# Tuning an antibody Fv against a putative transcriptional regulator

The starting design is an antibody Fv, modelled against a putative transcriptional regulator from the Parcubacteria group. All structures and binding outcomes here are computed predictions, with no affinity measurements behind them.

Target sequence: MSQVISKKTDKKIKNEPVCGKALARGLKIFGDTWTLFIINSLSSGEKRFCELQREVGDLNPVTLTNRLKTLEGEGFIDRKKEAIDKLSVSYLLTKKGRGMLPVLKKIESFAKQYV

Starting design: VH: EVQLVESGGDLVKPGGSLKLSCAASGFTFSYYEMSWVRQTPDKRLEWVATIASRSEETYYPDSVKGRFTISRDNAKNTLYLQMSSLKSEDSAMYYCARSKWYEAYFFDYWGQGTLVTVSA VL: DIVMTQSPSSLTVTAGEKVTMSCTSSQSLYDSDIGMNELTWYQQKPGQPPKVLIYWASFRESGVPDRFTGSGSGTDFTLTISSVQAEDLAVYYCQNGEDKPPTFGGGTKLELK

The two are predicted to dock like this:
Amino acid sequence: MSQVISKKTDKKIKNEPVCGKALARGLKIFGDTWTLFIINSLSSGEKRFCELQREVGDLNPVTLTNRLKTLEGEGFIDRKKEAIDKLSVSYLLTKKGRGMLPVLKKIESFAKQYV
Amino acid sequence: EVQLVESGGDLVKPGGSLKLSCAASGFTFSYYEMSWVRQTPDKRLEWVATIASRSEETYYPDSVKGRFTISRDNAKNTLYLQMSSLKSEDSAMYYCARSKWYEAYFFDYWGQGTLVTVSA
Amino acid sequence: DIVMTQSPSSLTVTAGEKVTMSCTSSQSLYDSDIGMNELTWYQQKPGQPPKVLIYWASFRESGVPDRFTGSGSGTDFTLTISSVQAEDLAVYYCQNGEDKPPTFGGGTKLELK
Repeated sequence: MSQVISKKTDKKIKNEPVCGKALARGLKIFGDTWTLFIINSLSSGEKRFCELQREVGDLNPVTLTNRLKTLEGEGFIDRKKEAIDKLSVSYLLTKKGRGMLPVLKKIESFAKQYV
Repeated sequence: EVQLVESGGDLVKPGGSLKLSCAASGFTFSYYEMSWVRQTPDKRLEWVATIASRSEETYYPDSVKGRFTISRDNAKNTLYLQMSSLKSEDSAMYYCARSKWYEAYFFDYWGQGTLVTVSA
Repeated sequence: DIVMTQSPSSLTVTAGEKVTMSCTSSQSLYDSDIGMNELTWYQQKPGQPPKVLIYWASFRESGVPDRFTGSGSGTDFTLTISSVQAEDLAVYYCQNGEDKPPTFGGGTKLELK
């Protein structure tokens, strides 16, 4: 147990994980199962919210919305108006977001071998 | 089980037109980019067209641009290729192919093909 | 367009031998955003459509035997079959997936003596 309450400098000391900054940033975004399921679902192409929700399995809409906002804000997905129905919105991986696909494949390979 | 079944190949004269179909099953068709890839008599493979999962966005090589139109009907799980102004060099086996990933051009499933012969 | 060149055009080997075939591209296939080479290998047996063997130069597609190994980077790629089996008789194609249009090599035909 270590609770340190003080100004902005101290907040990082009390709860900082024991790992490098790049790994910590990555885990903050991608250390969530639902985020990885969203990325996997979008690997084939664009999907609407309800199609995503169905494919990632019973994720409540608030949680899904929050994950999508984070991924969009970090530049891993974009929203796209559909060409046929310009009022409809789909989500797709950016080129940056597709960079996570090899990571998912390595997780899968490891799981097939050891889990 | 993913299945792609092409049809509509035929013998046509130069300048003619032909429409190919591909019936898809065993996967959620509307989620995937779909492509046509052809194999000429000398066994060379050539990408012919790609259509986005939601229609409207289409891509072609210069060799067929303006002459071929790829389309899809997601309600019928069917991919189409409308070919016009056909030339002898368009003679090939035409394969329907599914892209595993968006814009990766990685064709993980192919149909058995439908033969198009353009000859006078 | 990226030109894909395969060599040799054909190979005749004895079952159980190690086979290596080459694929070169006129431009690098390395995509720095995903950290992978966008190079795919296909196997096409007589009378059948092409089938994916290897993607991203070295990742085996599900169901592909361990005797198939993809290697290489940038512009130079290799497919190796460590111990050829009778069912490996096919034409093998490499494919550029890095830039439009996606282009294929001319193929390497593998035959058994």

H: and L: mark heavy- and light-chain residues, and unprefixed residues belong to the target. Numbering runs sequentially along each chain, without an antibody numbering scheme.

CDR-H1 and CDR-H2 sit against the target's S44–R48 loop and the helical residues E51 and E55, with additional salt bridges to K80 and E82. CDR-H3 reaches S43, R98 and L101. The light chain covers a lysine-rich helical stretch from K95 to K106. Each candidate is made from the best design so far, the parent sequence, and compared with it.

## H:R54→H, H:W101→V and H:Y102→D

H:R54 forms salt bridges with E51 and E82. H:W101 rests on S43 and L101, while H:Y102 touches G45 and L92 and shares a backbone hydrogen bond with S43. Versus the parent sequence, this candidate is predicted to bind worse.

It has no reliable pose. Losing either the positive charge or the aromatic surface could be responsible, so the parent sequence stays.

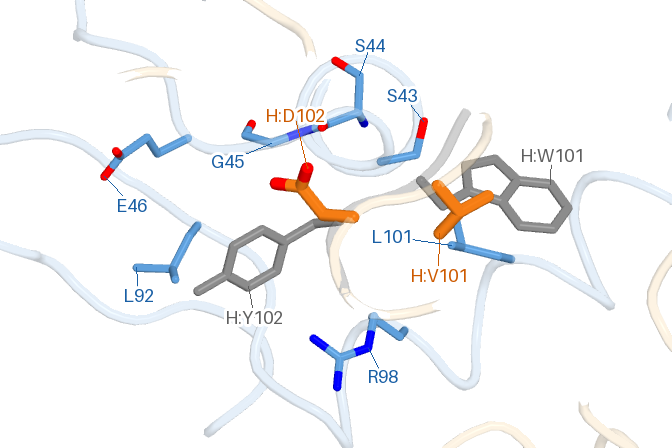
H:Y102→D and H:W101→V are overlaid on the parent pose near S43, G45 and L101, with old side chains gray, new ones orange and target residues blue. Here and below, any dashes link polar atoms that lie close in one sampled model; the text follows the consensus of the predictions, so the two can differ.

## H:Y31→N

H:Y31 lies against K47, E51 and E55, and its backbone hydrogen-bonds to S44. The asparagine variant's predicted binding is weaker than that of the parent sequence.

Its placement is uncertain, and the change is dropped. Asparagine could make the same backbone bond, so the likelier loss is the broad ring covering those long target side chains.

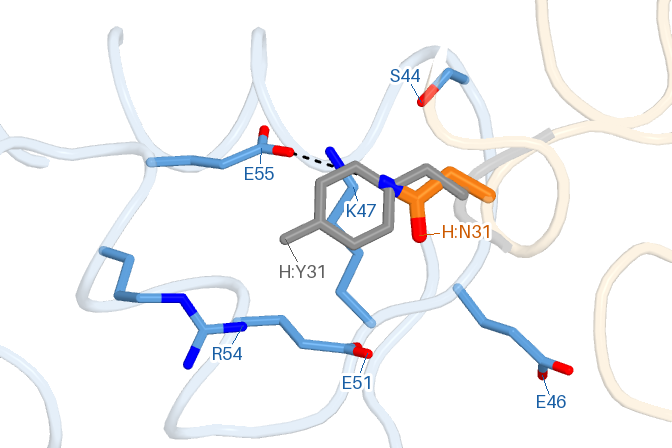
H:Y31→N is shown with S44, K47, E51 and E55.

## H:W101→Y

This change alters only the CDR-H3 tryptophan that touches S43 and L101. The candidate is a stronger predicted hit than the parent sequence and replaces it.

Tyrosine keeps both contacts, and its smaller ring may fit this partly polar spot more comfortably. The contacts do not really explain the gain, though. Elsewhere, H:R54 loses touch with E82, and the salt bridges from H:E57 to K80 and from L:D31 to K95 disappear.

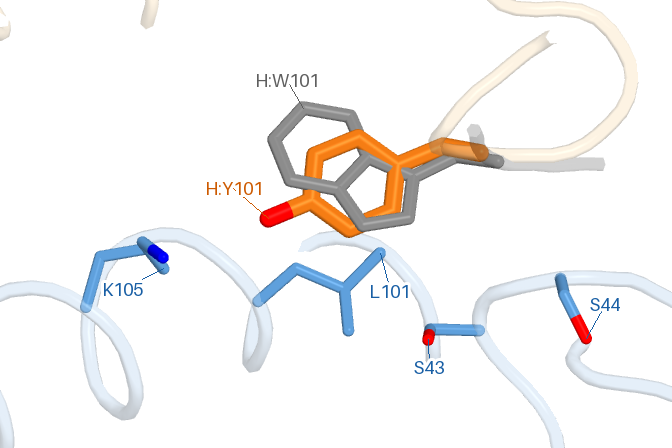
H:W101→Y is shown with S43, L101 and K105.

## H:R54→W and L:W56→S

H:R54 now touches E46 and pairs with E51, despite the like charge of nearby R48. L:W56, in CDR-L2, covers L101, P102 and K105. Computed affinity following these changes turns out far lower.

No dependable pose emerges, and neither change is kept. Tryptophan cannot supply the salt bridge and serine offers little covering surface, so either could hurt.

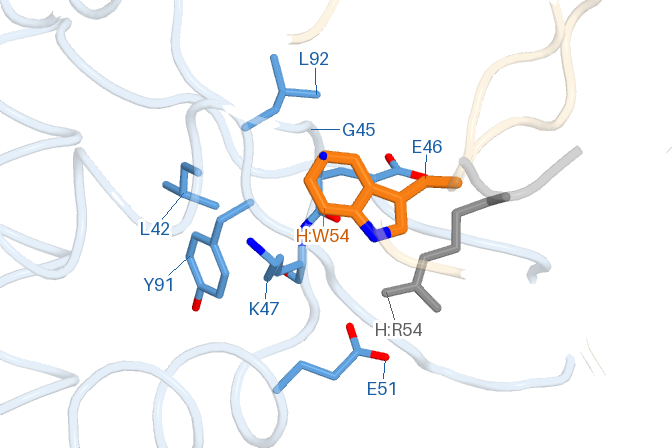
H:R54→W is overlaid on the parent pose beside E46, K47 and E51.

## H:Y102→H, H:A104→S and L:I34→L

H:Y102 bonds to the S43 backbone and touches S44 and G45. H:A104 has no consistent target contact, and L:I34 leans on R98. This candidate is predicted to bind better than the parent sequence, and all three changes carry forward.

Histidine keeps the backbone bond and the G45 contact, serine makes no steady contact, and leucine meets P102 instead of R98. Leucine against a proline ring is a plausible nonpolar match, but no change can take individual credit.

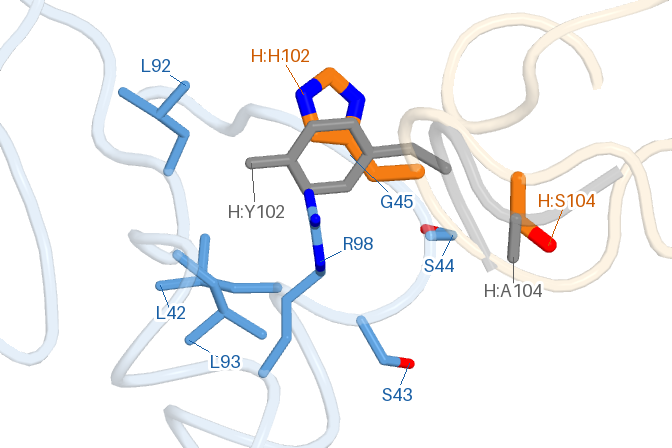
H:Y102→H and H:A104→S are shown with S43, G45 and R98.

## H:S55→Q, H:Y101→D and H:H102→T

H:S55 only grazes E46 and K80. H:Y101 contacts S43 and L101, and H:H102 holds S43 and G45. Predicted binding is far weaker than that of the parent sequence, which stays.

The model cannot place this candidate reliably. Removing both rings and putting a carboxylate beside the nonpolar L101 are reasonable suspects.

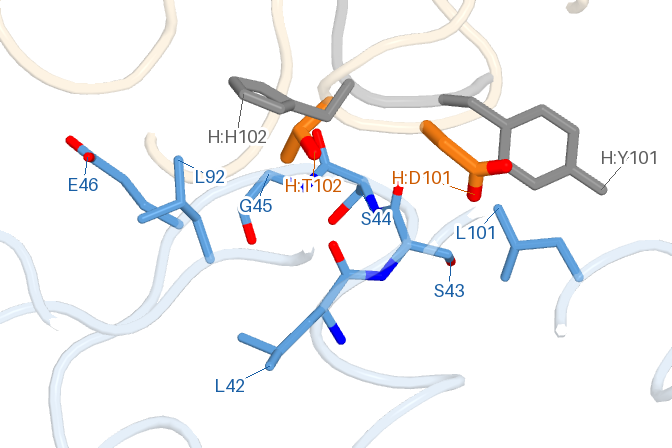
H:H102→T and H:Y101→D are overlaid on the parent pose near S43, G45 and L101.

## H:Y32→L and L:L34→I

H:Y32 sits against S44, and L:L34, which here reverts to its starting residue, touches P102. The pair gives a far weaker predicted hit and is discarded.

Yet H:L32 still touches S44, and L:I34 reaches both R98 and P102, so the contacts do not account for the drop. The lost ring may help shape CDR-H1, or the branching of isoleucine may fit less well.

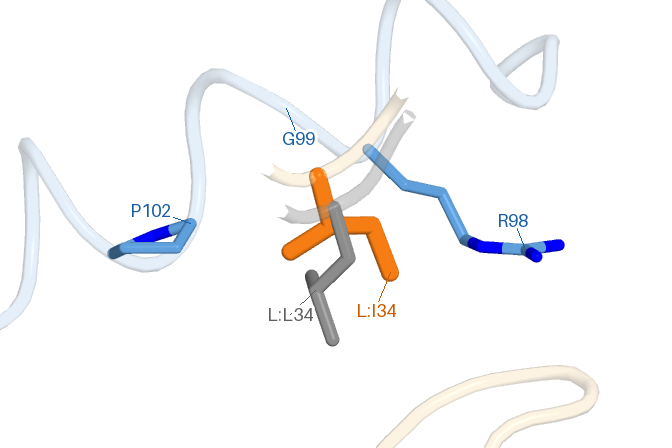
L:L34→I is shown with R98, G99 and P102.

## H:R54→N

Here the only change is to the arginine that touches E46 and pairs with E51. Modelled affinity turns out far lower, and the arginine stays.

The variant has no well-defined pose. Asparagine is short and neutral, which suggests that reach and positive charge matter among these glutamates, even with R48 close by.

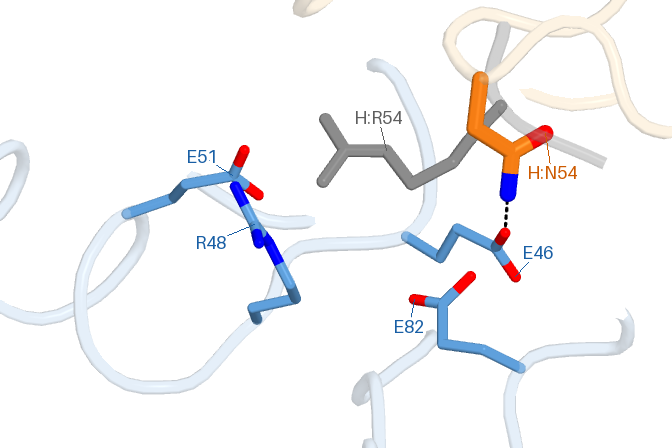
H:R54→N is shown with E46, R48 and E51.

## H:R54→P and H:Y101→H

These changes replace the partner of E51 and the ring resting on S43 and L101. Versus the parent sequence, the candidate is predicted to bind far worse and is set aside.

Its position on the target is unresolved. Proline removes the charge and may distort CDR-H2. With arginine gone, we cannot judge histidine at H:101 separately.

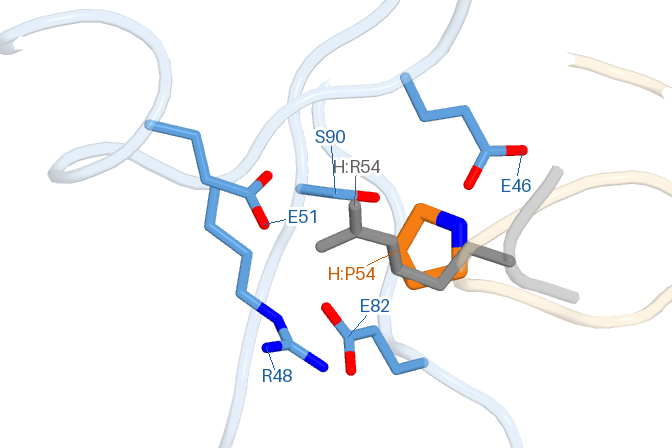
H:R54→P is shown with E46, R48, E51 and E82.

## H:Y31→W, H:Y32→E, H:Y101→D and L:S62→G

H:Y31 bonds to S44 and covers K47, E51 and E55. H:Y32 touches S44, H:Y101 meets S43 and L101, and L:S62 just brushes K112. This variant's computed binding is far weaker than that of the parent sequence.

No convincing pose results, and nothing carries forward. Trading two rings for acids may be costly, which leaves open whether tryptophan could serve at H:31.

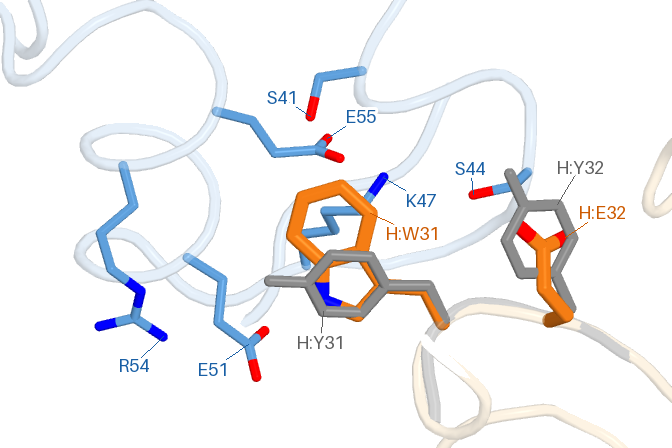
H:Y31→W and H:Y32→E are overlaid on the parent pose near S44, K47, E51 and E55.

## H:Y32→E, H:S53→A, H:S55→N and L:Y55→I

H:Y32 lies on S44. The others make only marginal contacts: H:S53 with E46, H:S55 with E46 and K80, and the framework residue L:Y55 with K105. The candidate is a far weaker predicted hit, and the parent sequence stands.

Again the pose is uncertain. Glutamate at H:32 is a suspect because it replaces the firmest of these contacts, but it is never tested alone.

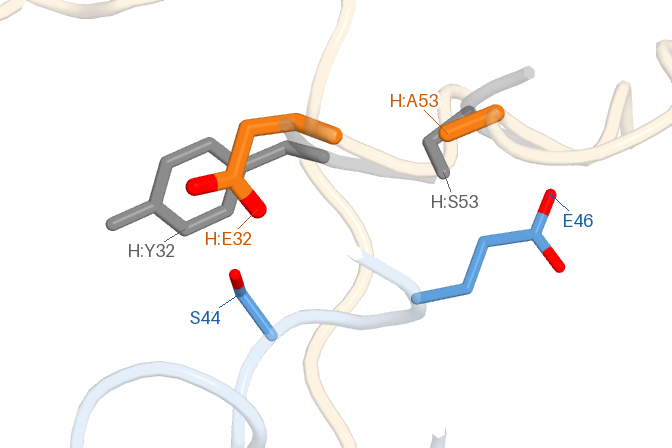
H:Y32→E and H:S53→A are overlaid on the parent pose beside S44 and E46.

## H:Y31→P, H:Y32→F, H:Y101→R and L:L34→I

The CDR-H1 tyrosines contact S44, with H:Y31 also covering K47, E51 and E55. H:Y101 touches S43 and L101, and L:L34 touches P102. Predicted affinity turns out far lower, so the set is dropped.

The model settles on no trustworthy arrangement. Proline removes the ring at H:31, and arginine brings positive charge toward an already basic helix. Either could mask the effects of the milder changes.

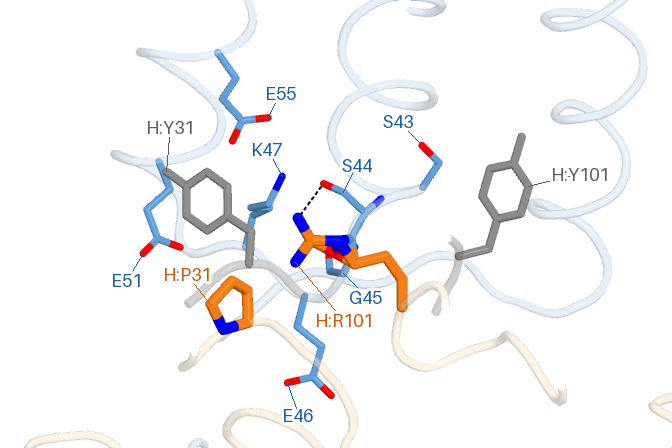
H:Y31→P and H:Y101→R are shown with S43, S44, K47, E51 and E55.

## H:Y32→F and L:M36→E

H:Y32 rests against S44 and L:M36 against P102. This candidate is predicted to bind better and becomes the parent sequence.

Both replacements keep those contacts, and nearby L:E38 gains a salt bridge with R98. The tyrosine hydroxyl seems dispensable, and extra negative charge plausibly suits this basic helix, although L:E36 forms no salt bridge itself. The two contributions cannot be separated.

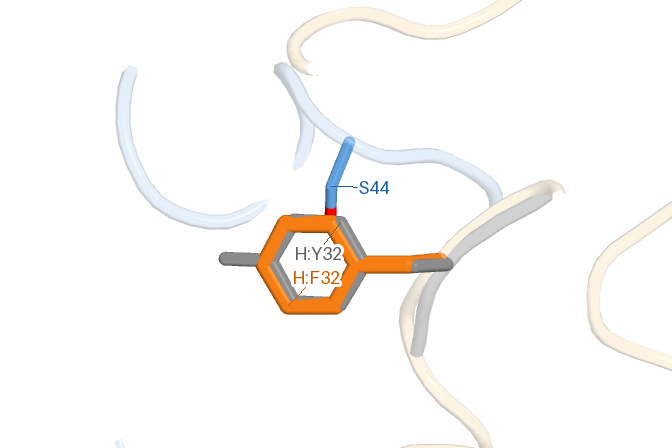
H:Y32→F is shown beside S44.

## H:R54→H, H:H102→Q, L:Y55→R and L:F59→Y

H:R54 pairs with E51, and H:H102 holds S43 and G45. L:Y55 now lies against K105, while L:F59 covers K105 and K106. The variant's predicted binding is far weaker than that of the parent sequence, which is retained.

It lacks a reliable pose. Losing H:R54 is a likely contributor, given the asparagine result, and arginine at L:55 may also repel K105.

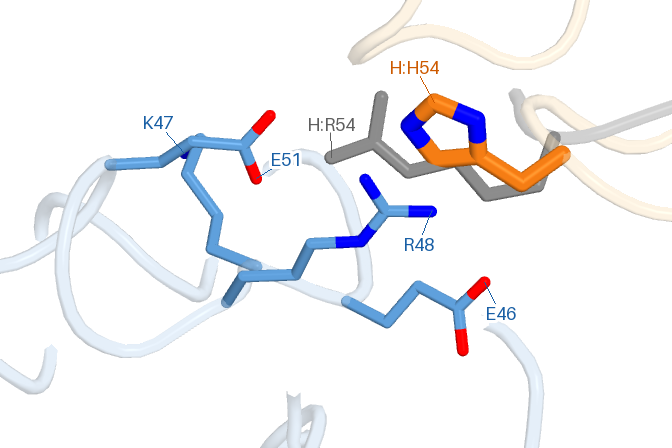
H:R54→H is overlaid on the parent pose near E46, R48 and E51.

## H:E33→D, H:S99→G, H:E103→G and L:G97→S

H:E33 only skims S44. H:E103, originally salt-bridged to R98, now makes just slight contact with it. Neither H:S99 nor L:G97 steadily touches the target. This candidate is a stronger predicted hit, and all four changes are kept.

R98 now hydrogen-bonds to the backbones of H:H102 and H:G103 and to H:S104, and forms a salt bridge with L:D31. L:W56 loses its K105 contact, while the other three changed positions stay peripheral. The glycines may let CDR-H3 close around R98, though no single change is isolated.

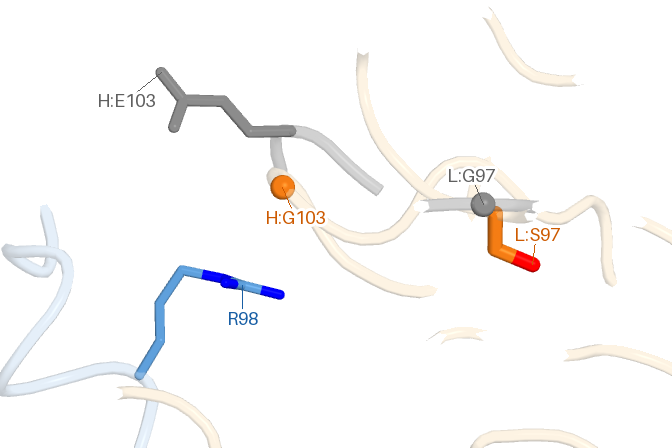
H:E103→G and L:G97→S are shown with R98.

## The resulting design

That last candidate is the best overall. It is predicted to bind far better than the starting design, and its interface is modelled with confidence. It carries H:Y32→F, H:E33→D, H:S99→G, H:W101→Y, H:Y102→H, H:E103→G, H:A104→S, L:I34→L, L:M36→E and L:G97→S.

Final sequence: VH: EVQLVESGGDLVKPGGSLKLSCAASGFTFSYFDMSWVRQTPDKRLEWVATIASRSEETYYPDSVKGRFTISRDNAKNTLYLQMSSLKSEDSAMYYCARGKYHGSYFFDYWGQGTLVTVSA VL: DIVMTQSPSSLTVTAGEKVTMSCTSSQSLYDSDLGENELTWYQQKPGQPPKVLIYWASFRESGVPDRFTGSGSGTDFTLTISSVQAEDLAVYYCQNSEDKPPTFGGGTKLELK

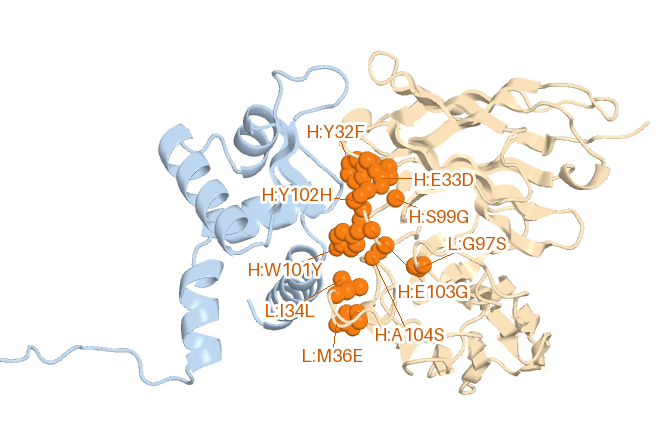
The final complex shows the target in pale blue, the binder in pale orange and side chains that differ from the start as orange spheres.

## What this target wants from a binder

The clearest preferences come from the single changes. The predictions favor tyrosine at H:31 over K47, E51 and E55, and arginine at H:54 paired with E51. At H:101 they favor tyrosine over tryptophan against S43 and L101, and in the final model it also hydrogen-bonds to K105.

The combined changes give softer guidance. They favor an aromatic at H:32 against S44 and a ring at H:102 beside G45, with the backbone bond to S43 preserved. R98 appears best served by the CDR-H3 backbone, with glycine at H:103, together with serine at H:104 and acids at L:31 and L:38. Around P102, the favored design uses leucine at L:34, glutamate at L:36 and aromatics at L:56 and L:59.

The predictions argue against replacing H:R54 or shrinking H:Y31. More tentatively, they disfavor acids at H:32, charged side chains at H:101 and added positive charge facing K105.